Q: The target is a Protein NO VEIN C-terminal domain-containing protein from Flavobacteriales, possibly just one domain of it: MKKREIKDVHKNSCGSIATCKENGREFVLKNANDFYKVRIDNGVVPKGEEPKCCDYYFFKEDEIEIFVELKGSDVKRAFLQIEQSIKDFSYKYPKNYAFVISSKMPKSTDEQRAMDKFKKNNKNVSLRVKTNKLECSYNSDSKDIENIK

The starting design is a 92-residue minibinder: MKAQELFEKFNDIRYDVLDDLDNEELKKEARKEFEKIMKRLEKKEKELENGEDEDENLTEEEREELLKDIREYMAGIRRSMAFLEALERAAQ

The predicted pose of the binder on its target:
Amino acid sequence: MKKREIKDVHKNSCGSIATCKENGREFVLKNANDFYKVRIDNGVVPKGEEPKCCDYYFFKEDEIEIFVELKGSDVKRAFLQIEQSIKDFSYKYPKNYAFVISSKMPKSTDEQRAMDKFKKNNKNVSLRVKTNKLECSYNSDSKDIENIK
Amino acid sequence: MKAQELFEKFNDIRYDVLDDLDNEELKKEARKEFEKIMKRLEKKEKELENGEDEDENLTEEEREELLKDIREYMAGIRRSMAFLEALERAAQ
Repeated sequence: MKKREIKDVHKNSCGSIATCKENGREFVLKNANDFYKVRIDNGVVPKGEEPKCCDYYFFKEDEIEIFVELKGSDVKRAFLQIEQSIKDFSYKYPKNYAFVISSKMPKSTDEQRAMDKFKKNNKNVSLRVKTNKLECSYNSDSKDIENIK
Repeated sequence: MKAQELFEKFNDIRYDVLDDLDNEELKKEARKEFEKIMKRLEKKEKELENGEDEDENLTEEEREELLKDIREYMAGIRRSMAFLEALERAAQ
């Protein structure tokens, strides 16, 4: 198993608010001053290259990793892309998040089982699926993400 | 509140629980919230079955699809409540 290195050129220092947005779907991280933003798909991983990874990765060194996929309706594929990105890039910091922002909330039994399977296989990763927008904040006292909405 | 929003709220609570399975107070509150969401979904299901739709002028096809969705949401919630019950039994 090979962990891939993220070169410094791909690490973009965040301001107080960090965002990524594609096709009307958005992720927002508040209090992000010490975070880095990394574009994985069509960034660290060239466009069209397999295996597919997630869209974005945000991290605060030694504390928090956040994997973000901005996906239309195929949330099961989003979980596979996030799992690949964790495999390739995760430094296994103390707090790990997987955020899927989709056009529709996954409703089918099959989709719900895929979410449960992801959580079972990635017990240290907090999973959230939201429609259209996910906002959250970093809290320096707890060294954790809070107010996920 | 629309049925899809109720199901999103359910999933948020569920993942809070899955992140902290040893938190008995969180599990107790989650059970109460799941029951509230379930009752609201059951009410919406009954209204659609009786032709008492909310303010929406739904086609027959749209109404049937919404009923199917609501039933899928309720099935998912029942599974999660059964999971919490199993955890409680294992803790005894």

How does it sit on the target?

A: All structures and outcomes here are computed predictions, not measurements. Every target residue mentioned is numbered above 100, so lower numbers belong to the binder.

Along helix 1, Q4 and E8 rest on M105, F7 on K107 and L18 on K119, while Y15 lies against M115, L127 and R128. Salt bridges join D12 to K130, R14 to D116, D16 to R128, and D19 to K119 and R128. From helix 3, D69 and Y73 reach K107.

Q: The first candidate is E8Q+D12W. E8 touches M105 and K130, and D12 pairs with K130. What happens?

A: It ranks far worse, and the starting design stays. Neither new side chain can be placed reliably. Removing two negative charges beside a lysine may be costly, as may the bulk of tryptophan.

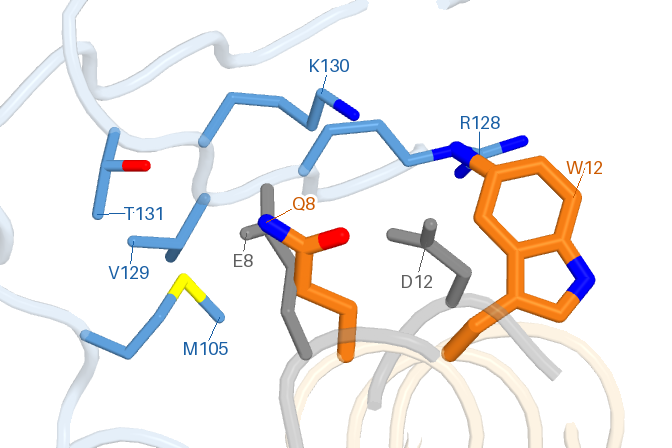
E8Q+D12W near target M105 and K130, with old side chains gray, new ones orange and target residues blue. These views use one predicted model apiece and draw its polar contacts as dashes; the text follows the consensus of the predictions, so the two can differ.

Q: What about D12E+R14A? D12 bridges to K130, while R14 bridges to D116 and hydrogen-bonds to Q112.

A: The pair is predicted to be severely damaging, and no dependable binding arrangement emerges. Alanine cannot make arginine's polar bonds, and glutamate may overshoot K130, so either change could be responsible.

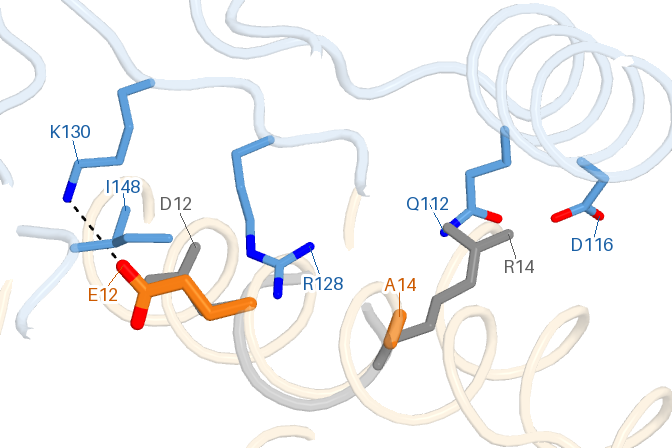
D12E+R14A with target Q112, D116 and K130.

Q: F7 leans on K107, and Y15 on M115, L127 and R128. How does F7L+Y15Q fare?

A: It ranks worse and is dropped. L7 meets M105 instead of K107, and Q15 keeps M115 and R128 but misses L127. The smaller side chains probably cover less of the target than the two rings do.

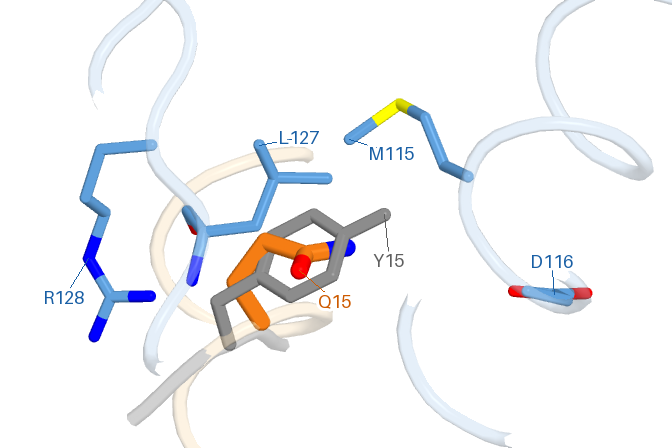
Y15Q beside target M115, L127 and R128.

Q: And E8F alone, where the glutamate touches M105 and K130?

A: This is predicted to be damaging. F8 keeps only M105. Elsewhere R79 gains a hydrogen bond to Q112, but Y15 stops packing against L127, and D69 against K107. A ring may suit the neighborhood of K130 less well than an acid.

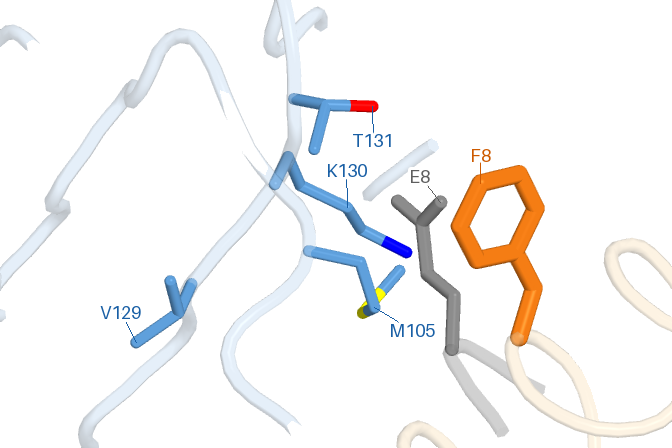
E8F beside target M105, K130 and T131.

Q: F7Y+Y15F adds a hydroxyl to the ring on K107 and removes one from the ring on M115, L127 and R128. What is the result?

A: It ranks better and becomes the best design so far, so both changes carry forward. Y7 touches M105 as well as K107, and F15 adds V129. Q112 gains packing from R14 and hydrogen bonds from R79 and the G76 backbone. Phenylalanine plausibly suits the largely nonpolar patch around L127, though the credit cannot be divided between the changes.

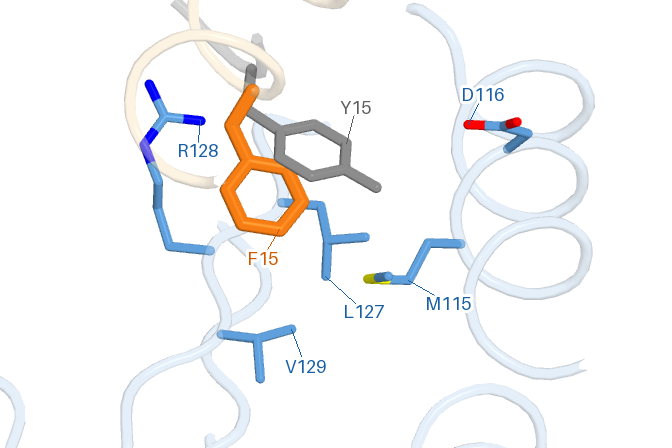
Y15F with target M115, L127, R128 and V129.

Q: Next is N11F+G76V. N11 touches M105, and in helix 3 the G76 backbone hydrogen-bonds to Q112. How does it compare?

A: It is predicted to be advantageous, and both changes are kept. F11 spans M105, P106 and M115, V76 rests against K107 and Q112, and Y7 gains a hydrogen bond to the P106 backbone. The added nonpolar contact may outweigh the loss of R14's packing against Q112 and R79's contacts with T109.

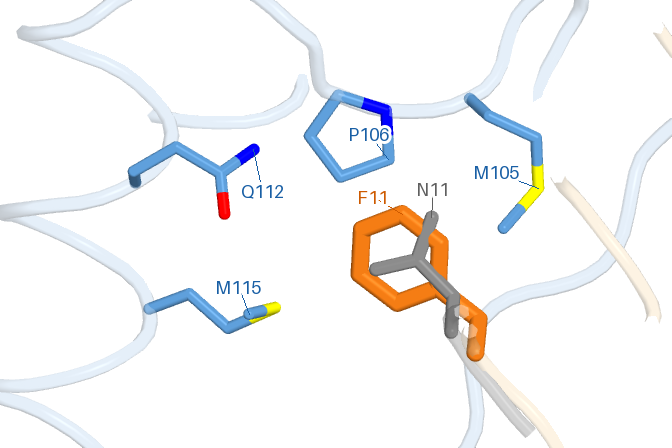
N11F with target M105, P106 and M115.

Q: Y7 now lies along M105, P106 and K107 and makes that backbone bond. What does Y7M do?

A: It ranks far worse, so tyrosine stays. M7 holds only M105, and V76 loses Q112. R79 and S80 gain hydrogen bonds to Q112, apparently too little to replace the ring's coverage of the target loop and the hydroxyl's bond.

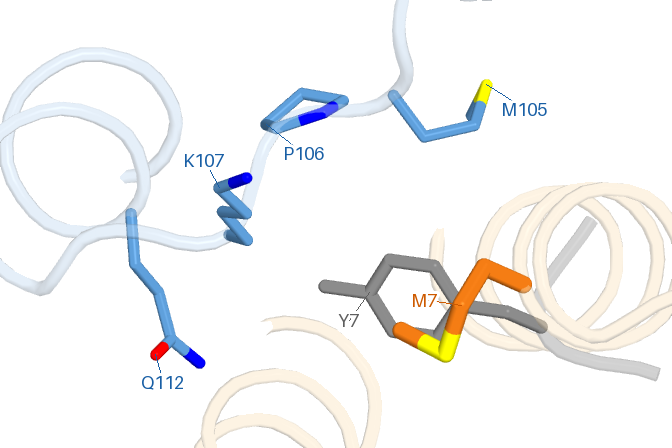
Y7M beside target M105, P106 and K107.

Q: L18 sits against K119. What about L18E?

A: This candidate ranks better and is now the best design so far. The contacts do not readily explain it: E18 lies near D116, a like charge, and makes no salt bridge with K119. R79 does gain a bridge to D116, so the benefit may be indirect.

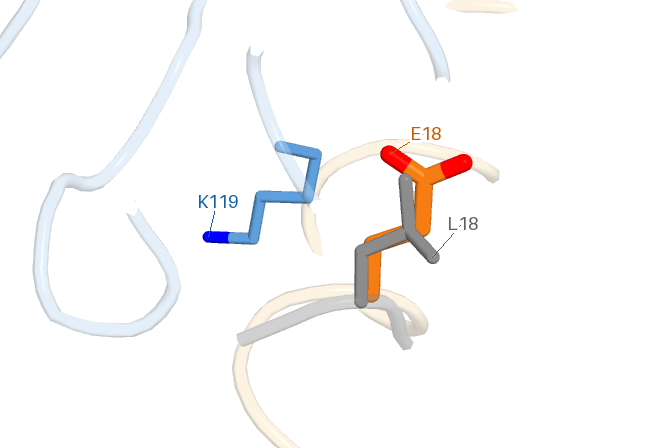
L18E next to target K119.

Q: F11N+E65D restores asparagine where F11 touches M105, P106 and M115, and shortens a helix 3 residue with no lasting target contact. What follows?

A: The pair is predicted to be tolerated, ranking about the same, and is not adopted. N11 touches only M105, D65 makes no stable contact, and R14 loses its bridge to D116. This suggests that the F11 ring is dispensable here, unless E65D compensates.

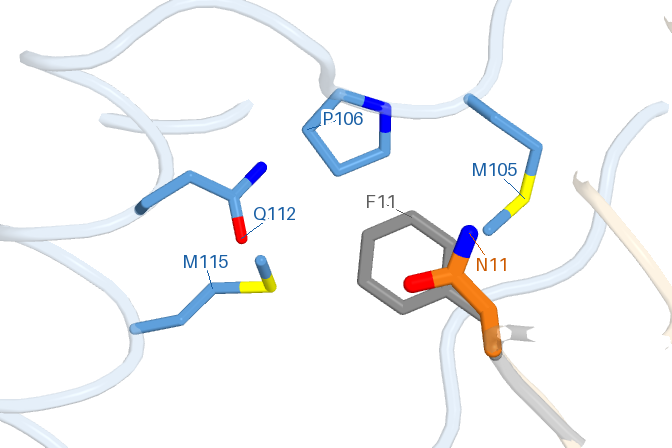
F11N with target M105, P106 and M115.

Q: How about R14L+F15Y? R14 bonds to Q112 and D116, and F15 covers M115 and the strand from L127 to V129.

A: It ranks far worse. L14 has no lasting hold on the target, and Y15 hydrogen-bonds to the V129 backbone but packs only against R128. New salt bridges join E8 to K130 and E18 to K119, while D19 loses K119. Both the missing arginine bonds and the reduced ring packing are plausible causes.

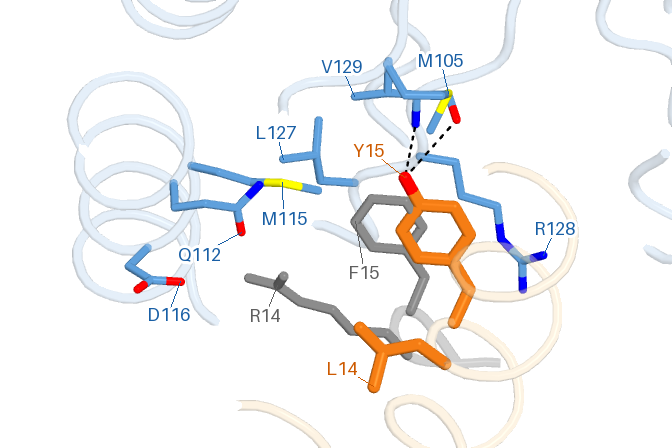
R14L+F15Y with target Q112, D116, R128 and V129.

Q: R79, in helix 3, pairs with D116. What happens with R79Q?

A: The ranking hardly moves, and R79 is retained. Q79 makes no persistent contact, so this bridge seems to add little, perhaps because R14 also pairs with D116. That weakens it as an explanation for L18E.

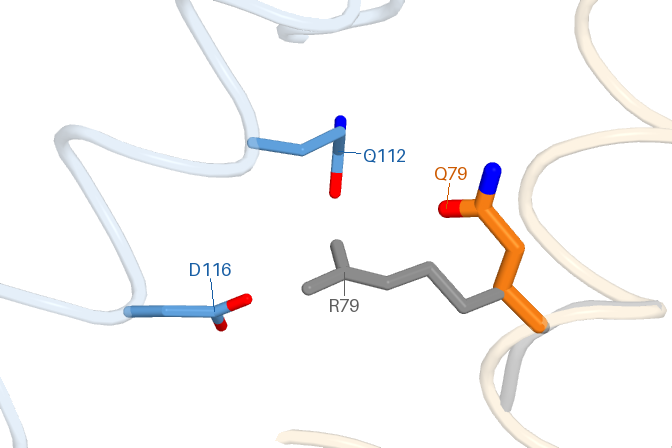
R79Q near target Q112 and D116.

Q: F11W+F15Q alters the ring on M105, P106 and M115 and the ring on M115 and the strand. How does it do?

A: It is predicted to be damaging. W11 adds Q112 and a hydrogen bond to the P106 backbone. Q15 bonds to the V129 backbone but no longer packs against L127 or V129. Y7 also loses K107, E8 loses M105, and R14 loses D116. The new hydrogen bonds seem not to repay those losses.

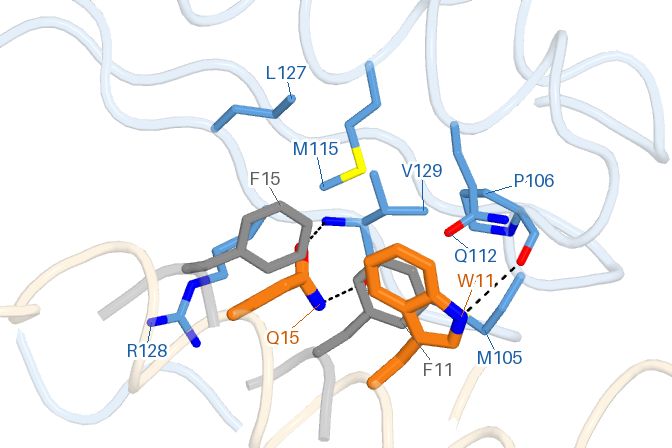
F11W+F15Q with target P106, M115, L127 and V129.

Q: Q4 only grazes T131, while Y7 covers M105 through K107 and bonds to the P106 backbone. What of Q4K+Y7I?

A: It is predicted to be tolerated, with no real gain, so the best design so far stands. K4 has no consistent partner, I7 touches only M105, and V76 loses K107. However, Y73 now packs against M105 and hydrogen-bonds to its backbone. That may compensate for the missing Y7, and it does not appear with Y7M.

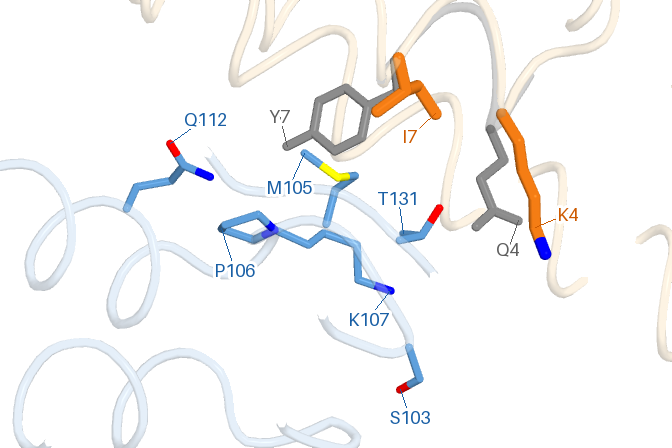
Q4K+Y7I with target M105, P106, K107 and T131.

Q: And F11W+E18L, with F11 resting on M105, P106 and M115, and E18 close to D116?

A: That combination ranks far worse. W11 adds Q112, and L18 just brushes D116 and K119. R14 loses its hydrogen bond to Q112, and R79 its bridge. Undoing the favorable L18E probably contributes, and tryptophan may also crowd R14 away from Q112.

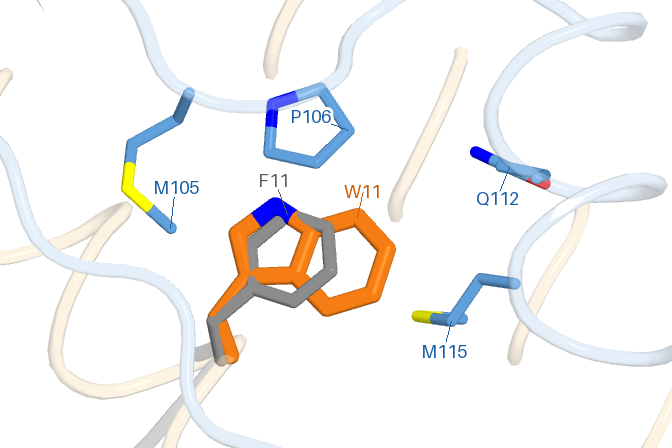
F11W with target M105, P106, Q112 and M115.

Q: F15P puts proline where the ring meets M115, L127, R128 and V129. What is predicted?

A: The change is strongly damaging in the prediction. P15 reaches only R128. Proline covers far less surface and lacks the backbone NH that a helix uses for hydrogen bonding, so it may also distort helix 1.

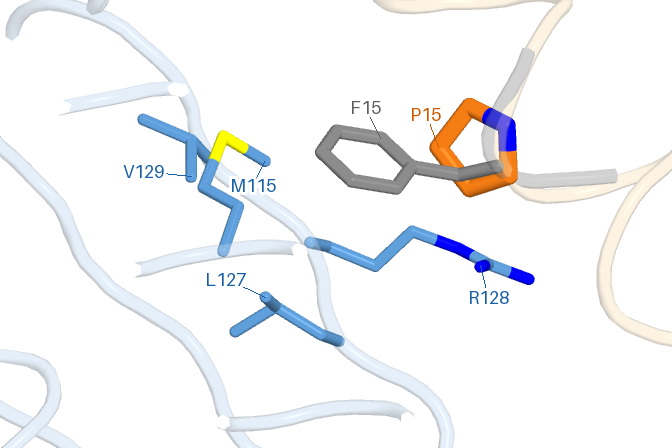
F15P beside target M115, L127, R128 and V129.

Q: F15W+V76H enlarges that same ring and replaces the valine on K107 and Q112. How does it rank?

A: Far worse. W15 keeps the strand but loses M115. H76 touches K107, S108 and Q112 and hydrogen-bonds with each, while R14 loses its bond to Q112 and R79 trades D116 for Q112. The larger side chains may displace useful neighbors, though neither can be blamed alone.

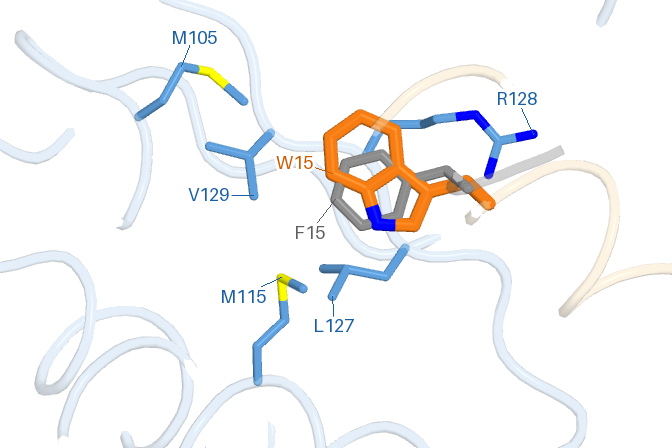
F15W with target M115, L127, R128 and V129.

Q: Which design is best overall?

A: The one carrying F7Y+N11F+Y15F+L18E+G76V, which ranks far better than the start and has a confidently predicted interface: MKAQELYEKFFDIRFDVEDDLDNEELKKEARKEFEKIMKRLEKKEKELENGEDEDENLTEEEREELLKDIREYMAVIRRSMAFLEALERAAQ

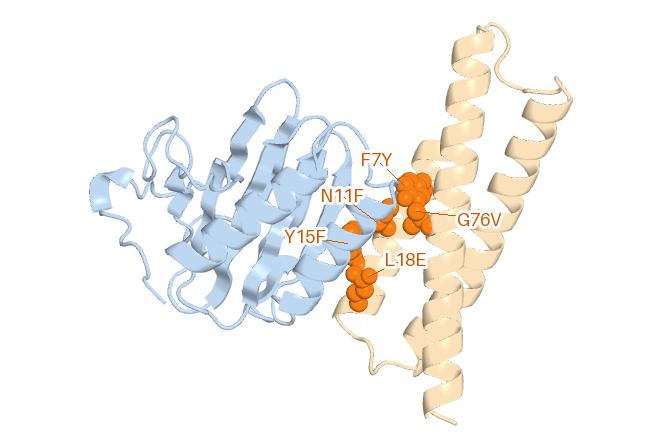
The final complex, with the target pale blue, the binder pale orange and side chains that differ from the start as orange spheres.

Q: So what does this target want from a binder?

A: The predictions favor nonpolar packing along helix 1, bordered by complementary charges. Phenylalanine at 15 covers both M115 and the L127 to V129 strand. Every candidate replacing it ranks worse, though only proline is tried alone. Tyrosine at 7 holds the M105 to K107 loop, where methionine fares badly and isoleucine is tolerated alongside Q4K. F11 and V76 help as a pair, but the ring at 11 appears optional.

Around these, the favored design has acids at 12, 16 and 19 facing K130, R128 and K119, although 16 and 19 are never varied. Arginine at 14 serves Q112 and D116, and glutamate is preferred at 8 and, for unclear reasons, at 18. Positions 4, 65 and 79 look more permissive.

The predictions argue against proline at 15 and phenylalanine at 8. On the evidence of paired changes, they also disfavor removing R14, tryptophan at 11, 12 or 15, and histidine at 76, even where those side chains make new contacts.